# Design review: a nanobody against a bacterial DUF4397 domain-containing protein

Target, a bacterial DUF4397 domain-containing protein: MSNPKVEPVYYELVIVAASPTTDIWLGDDGHLVQKEIGTLETSLLPGDYTVEFGLGTTPYPIHLARSSRYTQAELAAGPTCSRPIPKLSPE

Starting nanobody, numbered sequentially along its chain: EVQLVESGGGLVQPGRSLTLSCAASGFTSSNYLMGWYRQAPGKQRELVAAIFLEYIRYADSVKGRFTISRDNAKNSIYLQMNSLRPEDTALYYCAARESLFSAKFYWGQGTQVTVSS

Backbone model:
């Protein structure tokens, strides 16, 4: 008698910066997971992540619960940033 | 408590150099993301340069002219500004964040840099 194996579920995350030359930094629990330029594509476990568009820029929280695609404009306008916090200009 | 004190601003002619300093107290700055930001009249505050561990970023408008550095013994960061232009005129702020993706920024009071004939 054996139990079925529980396998991890991964979701695709796609982040598209406003410019093809803009850095995209992906964080998990305060640690840099991946960095790309222009477009970031990766597979991740469900959970909470953070995106910055380069070192020292505004951090944007992402809750990943299914395969998802975000643009920089959507993150800047999204409900997770709906309360005013002084906001740095993106680069 | 976290404190950041900027110094080194002033009035200089175009093409000259300045070095800004930011002395940190109340924390170990080598563990923080540190950066220089500037705000010109009528404009939004913008990133100039940031440093965290081995990572360094510059705004495109200052690449090749400005250099950020860190002196851990003095718990300080610096901004060497070469080939200054009138467009670099702004109030320059030092900032710190406890971690790479923290939303909580600590700010200094700012130091004025004016580039004019």
């Amino acid at each position: 008698m054996s139990n079925p194996k529980v396998e991890p579920v991964y979701y695709e995350l796609v982040i598209v910066a406003a410019s093809p030359t803009t850095d995209i930094w992906l964080g998990d629990d305060g640690h840099l997971v991946q960095k790309e330029i222009g477009t970031l594509e990766t597979s991740l476990l469900p959970g909470d992540y953070t995106v910055e568009f380069g070192l020292g820029t505004t951090p944007y929280p992402i809750h990943l619960a299914r395969s998802s695609r975000y643009t920089q404009a959507e993150l800047a306008a999204g409900p997770t940033c709906s309360r005013p916090i002084p906001k740095l200009s993106p680069e | 408590e976290v404190q950041l004190v900027e110094s080194g601003g002033g009035l200089v002619q175009p093409g000259r150099s300045l070095t800004l300093s930011c002395a940190a107290s109340g924390f170990t700055s080598s563990n923080y993301l540190m950066g220089w930001y500037r705000q010109a009249p009528g404009k939004q505050r913008e990133l100039v340069a940031a440093i965290f561990l081995e990572y360094i970023r510059y705004a495109d408008s200052v690449k090749g002219r400005f250099t950020i550095s860190r002196d851990n013994a003095k718990n300080s960061i610096y901004l060497q500004m070469n080939s200054l232009r009138p467009e670099d005129t702004a109030l320059y702020y030092c900032a710190a964040r406890e971690s790479l993706f923290s939303a909580k920024f600590y700010w200094g009071q700012g130091t004025q840099v004016t580039v004019s004939s």

All structures and binding effects described here are computed predictions, and none is measured.

Trial 1. Binder Leu33 to Phe in CDR1 comes with Ile51 to Ala in CDR2. Leu33 rests against target Leu55 and Gly56, while Ile51 only grazes Leu55. The pair scores level with the starting design and is not kept. Both new residues repeat the old contacts, and binder Tyr55 reaches target Lys35. Neither position seems sensitive to these size changes, though opposing effects could cancel.

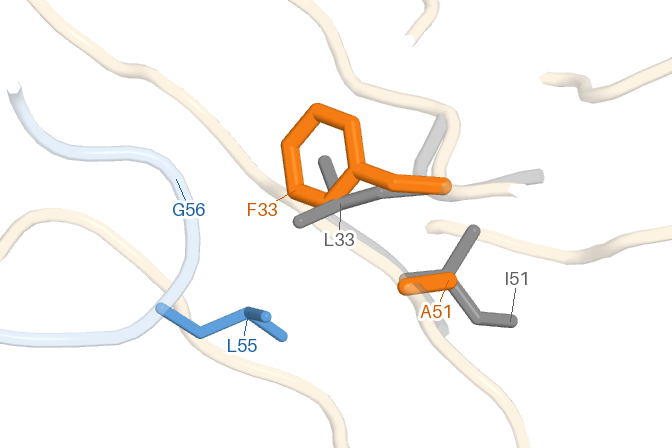
Leu33 to Phe and Ile51 to Ala near target Leu55 and Gly56, with old side chains gray, new ones orange and target residues blue. In every panel, a dashed line is a polar contact in that particular model; the text follows the consensus of the predictions, so the two can differ.

Trial 2. The substitution is Phe101 to His in the binder's CDR3. Phe101 lies against target Trp25, Leu26, Gly27, Gly30, His31, Leu32, Thr50 and Glu52, a surface formed mostly by strands. The variant scores far below the starting design and is dropped. The model cannot place it reliably, which suggests that a smaller, more polar ring is a poor match for this patch.

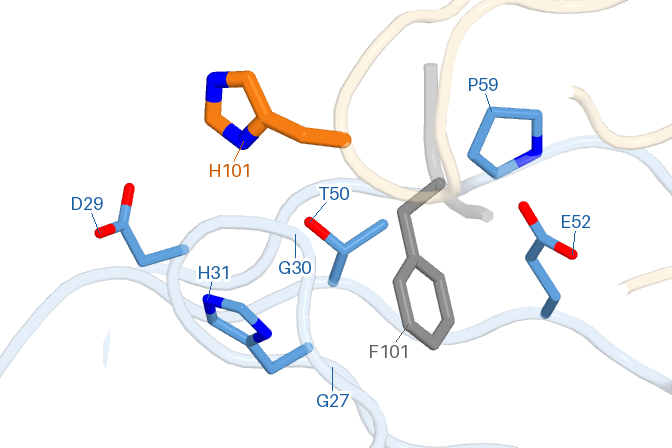
Phe101 to His, with target residues including Gly27, His31, Thr50 and Glu52.

Trial 3. Tyr58 to Asn alters a binder CDR2 residue that has no consistent contact with the target. Predicted binding is essentially unchanged, so the starting design stays. Asn58 makes no lasting contact either, and the position probably contributes little to the interface.

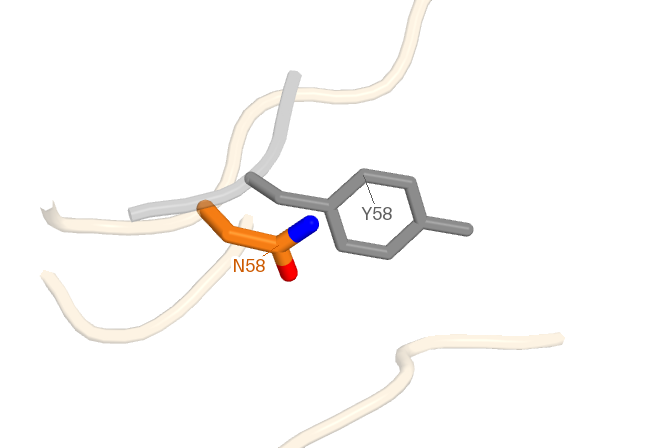
Tyr58 to Asn, with no target residue near enough to be drawn.

Trial 4. Leu33 to Thr puts a small polar side chain where the binder's leucine meets target loop residues Leu55 and Gly56. The modelled interface improves, and this becomes the best design so far. Thr33 has no persistent contact with the target, so new contacts do not explain the gain. Packing from this position appears dispensable, and a shorter side chain may leave the loop more room to settle.

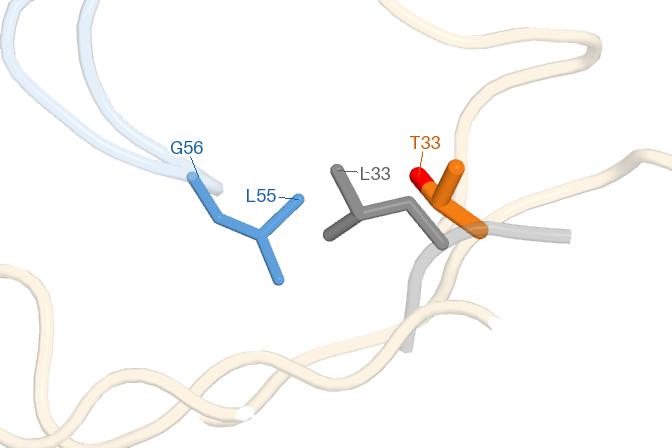
Leu33 to Thr beside target Leu55 and Gly56.

Trial 5. Phe101 to Arg replaces the binder ring that covers the target strands around Trp25, Leu32 and Glu52. It is predicted to impair binding, and Phe101 is retained. The pose shifts, and Arg101 lies against target Asp29 and Gly30, forming a salt bridge with Asp29 and a hydrogen bond to its backbone. Binder Thr33 and Phe52 pick up target Leu55 and Trp25 respectively, and binder Arg57 hydrogen-bonds to the Leu55 backbone. These additions apparently cannot repay the loss of broad aromatic packing.

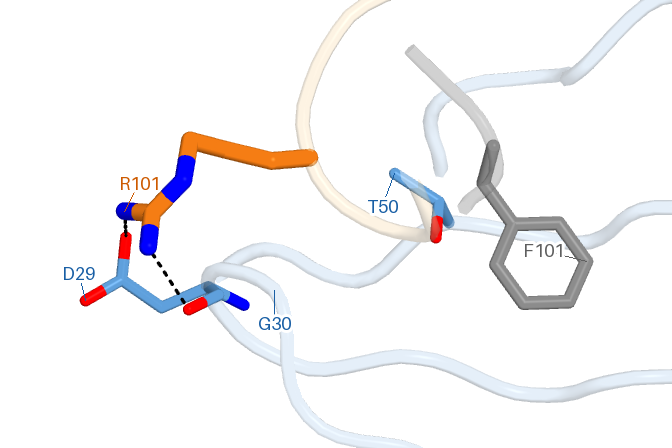
Phe101 to Arg with target Asp29, Gly30 and Thr50.

Trial 6. Phe105 to Leu changes a binder CDR3 residue that leans on target Pro59. The result scores below the best design so far and is set aside. Leu105 has no stable target contact, although binder Tyr55 and Leu100 now touch target Leu32, and binder Arg97 hydrogen-bonds to the backbone of target Thr57. Aromatic rings stack well on proline, and losing that pairing is the likely cost.

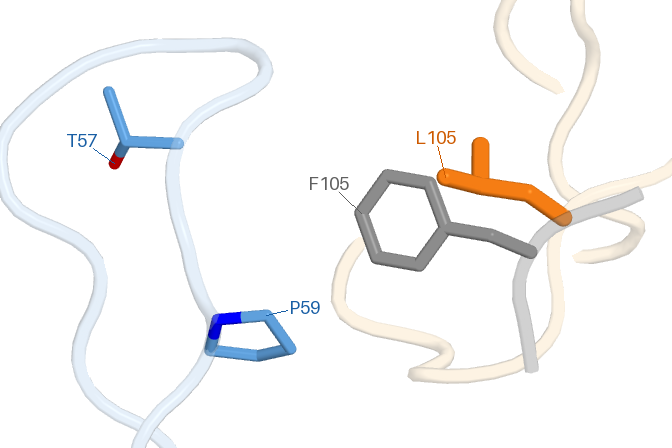
Phe105 to Leu near target Thr57 and Pro59.

Trial 7. Ser99 to Thr and Leu100 to Pro are made together in the binder's CDR3. Ser99 brushes target Gly30, and Leu100 sits against target Trp25. By the model, the variant is far less likely to bind, and both substitutions are discarded. No dependable pose emerges. Proline restricts the backbone and could distort the loop just before binder Phe101, but its effect cannot be separated from that of Thr99.

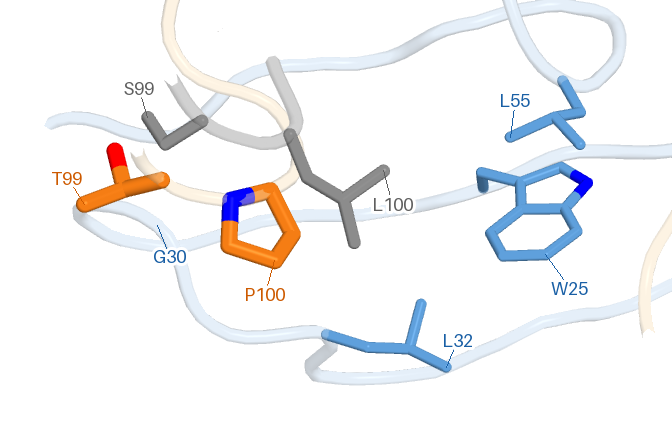
Ser99 to Thr and Leu100 to Pro with target Trp25, Gly30, Leu32 and Leu55.

Trial 8. Ala50 to Gln and Phe52 to Ile change binder CDR2 residues that both contact target Leu55. The modelled interface deteriorates sharply, and neither is carried forward. The binder's placement is too uncertain to read contacts from. Glutamine may crowd Leu55, isoleucine may cover it less well than a ring, or both may contribute.

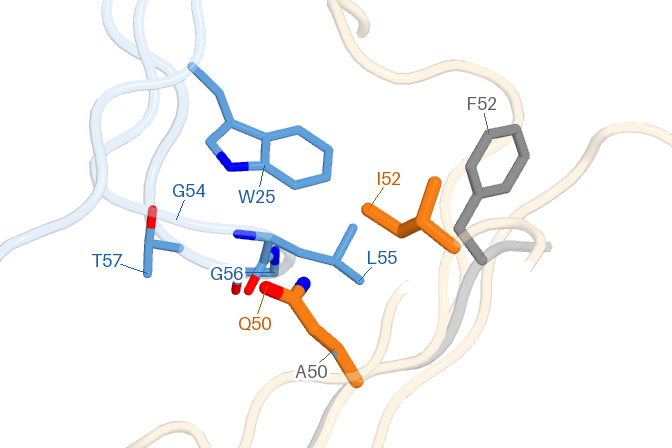
Ala50 to Gln and Phe52 to Ile with target Trp25 and the loop from Gly54 to Thr57.

Trial 9. Phe105 to His exchanges the binder ring on target Pro59 for a more polar one. This scores below the best design so far, so Phe105 stays. His105 only skims target Ile85, and binder Tyr37 loses its hydrogen bond to the backbone of target Gly56, while binder Leu100 gains target Leu32. Together with the leucine result, this suggests that position 105 needs to be both aromatic and hydrophobic.

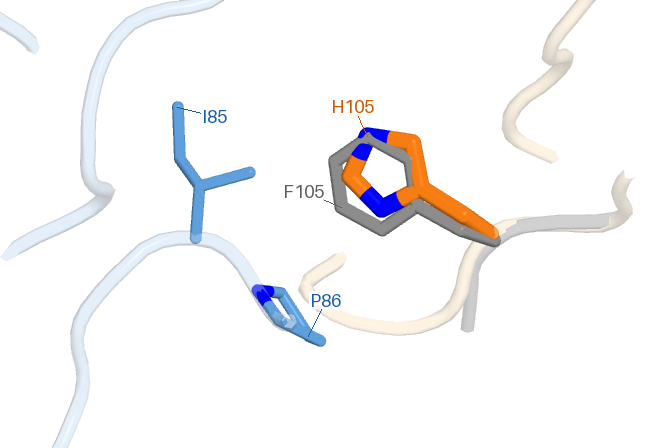
Phe105 to His near target Ile85 and Pro86.

Trial 10. Leu100 to Val shortens the binder side chain that touches target Trp25. The model rates the variant less likely to bind, and it is not adopted. Val100 still reaches Trp25, and binder Phe52 now does too, so the contacts offer no clear explanation. Valine's branching next to the backbone may suit this loop less well.

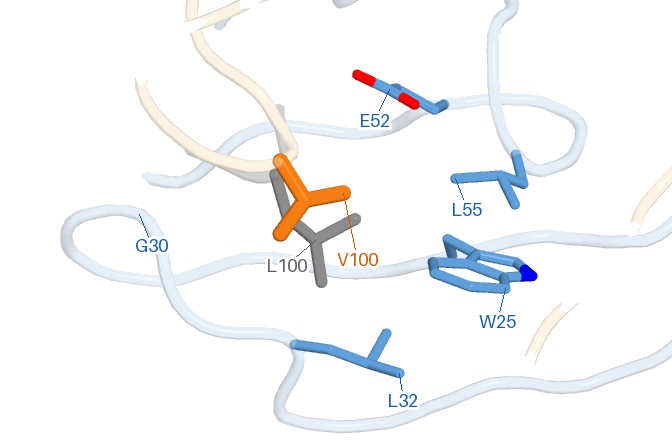
Leu100 to Val with target residues including Trp25, Leu32 and Leu55.

Trial 11. Ala50 to Tyr introduces a large ring where the binder's methyl group meets target Leu55. The substitution is predicted to impair binding, and Ala50 remains. The model finds no trustworthy arrangement of the complex. Space beside Leu55 is probably tight, which would also fit the earlier variant containing Gln50.

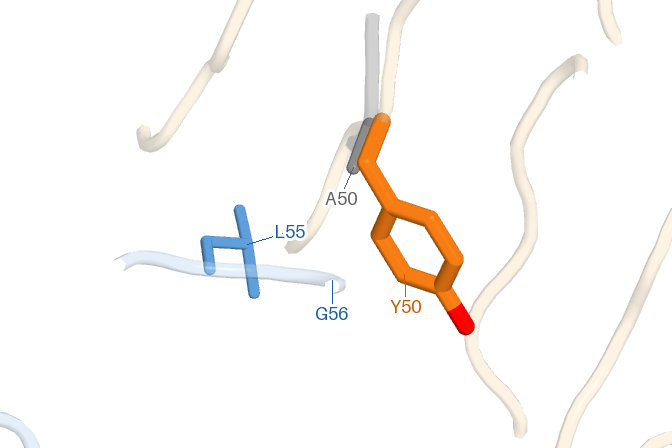
Ala50 to Tyr beside target Leu55 and Gly56.

Trial 12. Leu100 to Arg brings a positive charge to the binder's hydrophobic contact with target Trp25. It scores far below the best design so far and is rejected. With no reliable pose, its contacts are unknown. Taken with the valine result, this points to a preference for both the shape and the nonpolar character of leucine.

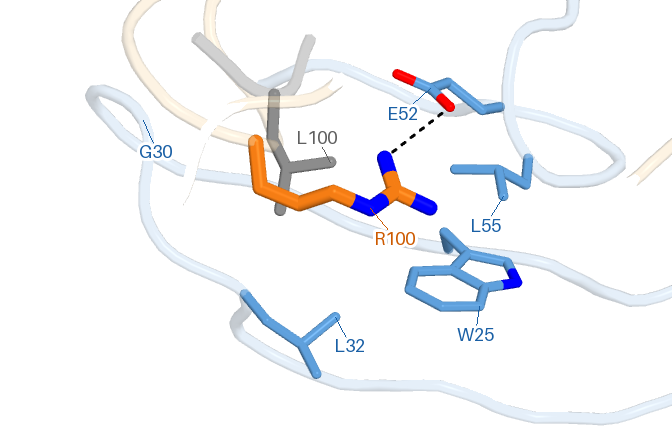
Leu100 to Arg with target residues including Trp25, Leu32 and Glu52.

Trial 13. Ile51 to Trp enlarges a binder CDR2 residue in marginal contact with target Leu55. The modelled interface holds steady, and the best design so far is unchanged. Trp51 is just as peripheral to Leu55. Since the variant containing Ala51 is also neutral, this side chain probably points away from the interface.

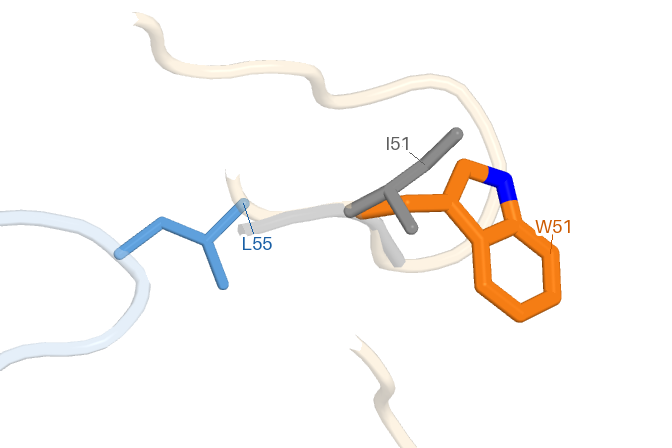
Ile51 to Trp near target Leu55.

Trial 14. Arg57 to Asn replaces a binder CDR2 residue that, in the current design, forms a salt bridge with target Asp23 and lies along Gly54 and Leu55. The substitution is predicted to improve binding and is carried forward alongside Thr33. Asn57 gives up the salt bridge but stays against Leu55 and hydrogen-bonds to its backbone. Binder Arg45 also gains target Ser89, and binder Phe105 and Trp107 gain target Leu88. A short amide may hold the target loop more precisely than a long, flexible arginine.

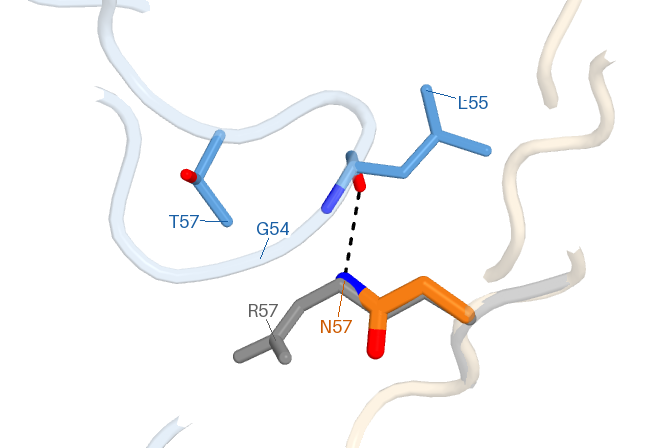
Arg57 to Asn with target Gly54, Leu55 and Thr57.

Trial 15. Binder Asn31 to Thr in CDR1 is paired with Phe52 to Tyr in CDR2. Asn31 has no regular target partner, whereas Phe52 contacts target Leu55. The variant scores about even with the best design so far and is not kept. Thr31 remains unengaged and Tyr52 preserves the Leu55 contact, while binder Phe105 and Trp107 lose target Leu88. Another aromatic ring seems acceptable at 52, and the Leu88 contacts look secondary.

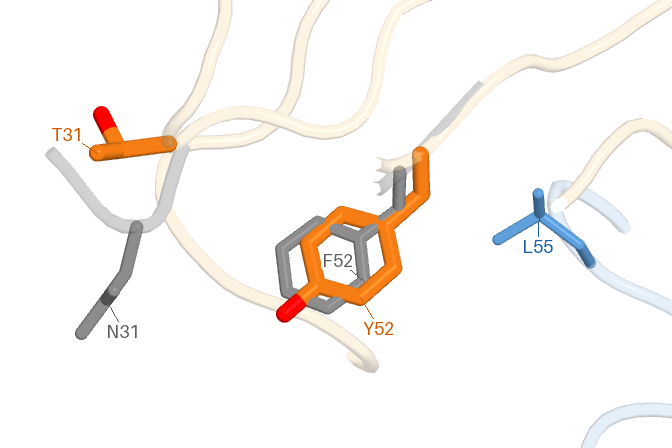
Asn31 to Thr and Phe52 to Tyr, with target Leu55.

Trial 16. Phe52 to Leu swaps the binder ring on target Leu55 for an aliphatic side chain. The modelled interface deteriorates, and the substitution is dropped. Leu52 still meets Leu55, now joined by binder Thr33, but binder Arg45, Leu47 and Phe105 lose target Ser89, Gly56 and Leu88 respectively. A broad ring at 52 may help seat the whole binding face.

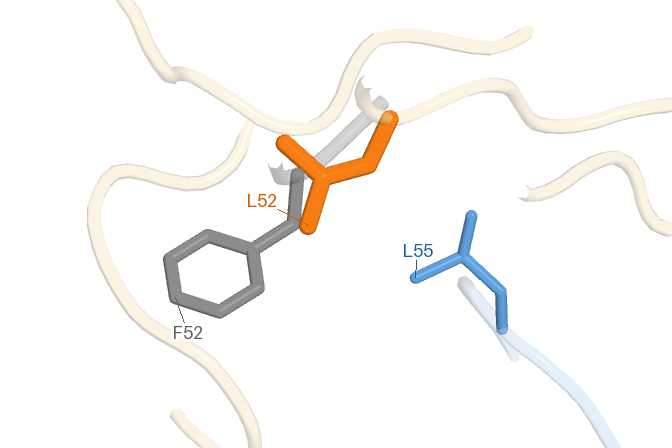
Phe52 to Leu beside target Leu55.

Trial 17. Phe101 to Arg is tried in the binder that now carries Asn57, where Phe101 still spans the target patch around Trp25, Leu32 and Glu52. The variant scores far below the best design so far and is discarded. Arg101 again contacts target Asp29 and Gly30, with a salt bridge to Asp29. Binder Thr33, Phe52 and Arg97 gain target Leu55, Trp25 and Pro59 respectively, while binder Arg45 loses target Ser89. In either background, a charge pair at the patch's edge seems a poor trade for covering it.

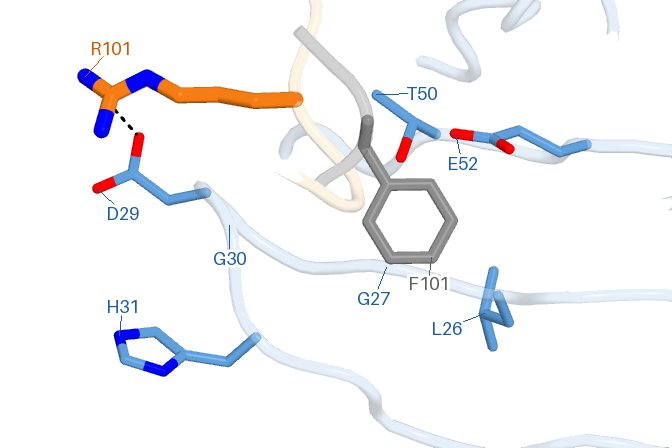
Phe101 to Arg with target residues including Asp29, Gly30, His31 and Glu52.

Trial 18. Binder Phe52 to Trp in CDR2 comes with Ser102 to Asp in CDR3. Phe52 rests on target Leu55, and Ser102 only grazes target Pro59. By the model, this variant is more likely to bind, and it becomes the best design so far. Trp52 touches both Trp25 and Leu55 of the target, while Asp102 remains at the fringe of Pro59. The larger ring plausibly helps by bridging strand and loop, but neither substitution is tested alone, so the gain belongs to the pair.

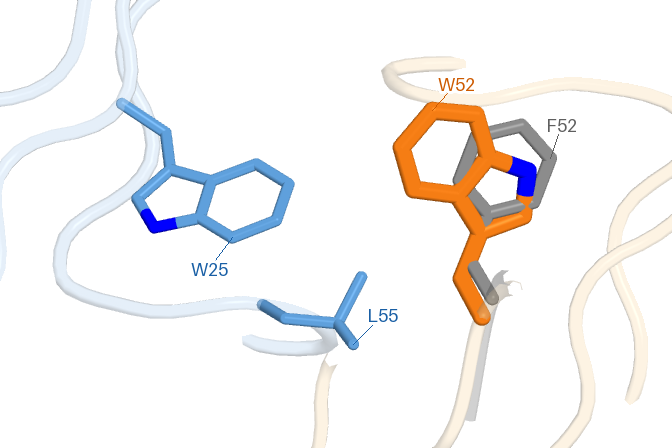
Phe52 to Trp with target Trp25 and Leu55.

Trial 19. Phe101 to Met puts a flexible hydrophobic chain in place of the binder ring on the target patch that includes Trp25, His31 and Thr50. It is predicted to impair binding and is not kept. Met101 retains much of the patch but loses His31 and Thr50. Its backbone and binder Ser99 both hydrogen-bond to the backbone of target Gly30, while binder Asn57 loses a contact with target Gly54. Hydrophobicity alone appears insufficient without the flat ring.

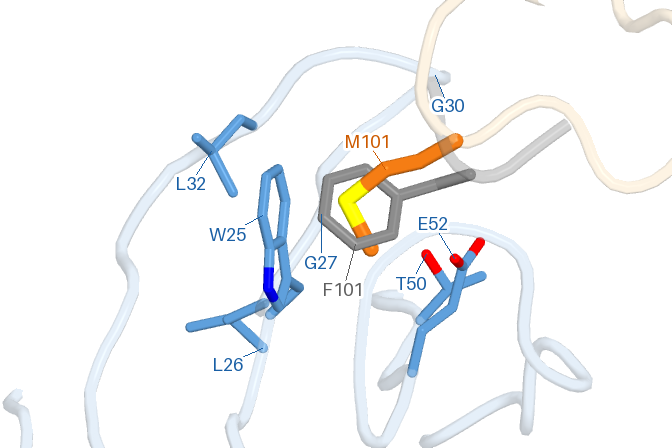
Phe101 to Met with target residues including Trp25, Gly30, Leu32 and Thr50.

The best design overall comes from trial 18 and carries Leu33 to Thr, Phe52 to Trp, Arg57 to Asn and Ser102 to Asp. It scores far above the starting design, and its interface is predicted with moderate confidence.

Final sequence: EVQLVESGGGLVQPGRSLTLSCAASGFTSSNYTMGWYRQAPGKQRELVAAIWLEYINYADSVKGRFTISRDNAKNSIYLQMNSLRPEDTALYYCAARESLFDAKFYWGQGTQVTVSS

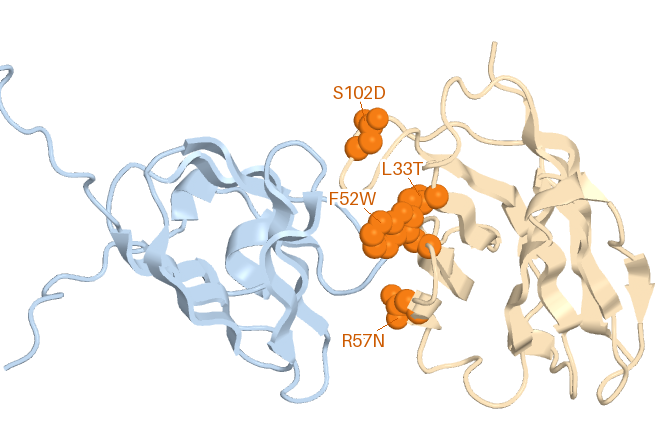
The final complex, with the target pale blue, the binder pale orange and side chains that differ from the start as orange spheres.

The predictions favor a binder that covers the target strands around Trp25 while holding the loop at Leu55. On the strands, binder Phe101 supplies a flat, nonpolar ring that His, Arg and Met all fail to replace. Beside it, binder Leu100 contacts target Trp25, and binder Arg97 forms a salt bridge with target Glu52. At binder position 105, Phe is preferred over Leu or His.

Around the target loop, the favored binder has a small Ala50, a short Thr33 and an aromatic residue at 52, with Trp52 scoring best in combination with Asp102. Binder Asn57 and Tyr37 hydrogen-bond to the backbones of target Leu55 and Gly56 respectively, and binder Leu47 lies against Gly56. The substitutions tried at binder positions 31, 51 and 58 appear to matter little. The predictions argue against bulk at 50, aliphatic replacements at 52, shortening or adding positive charge at 100, and probably proline there too. They also disfavor giving up the ring at 101, even for a new salt bridge or hydrogen bond.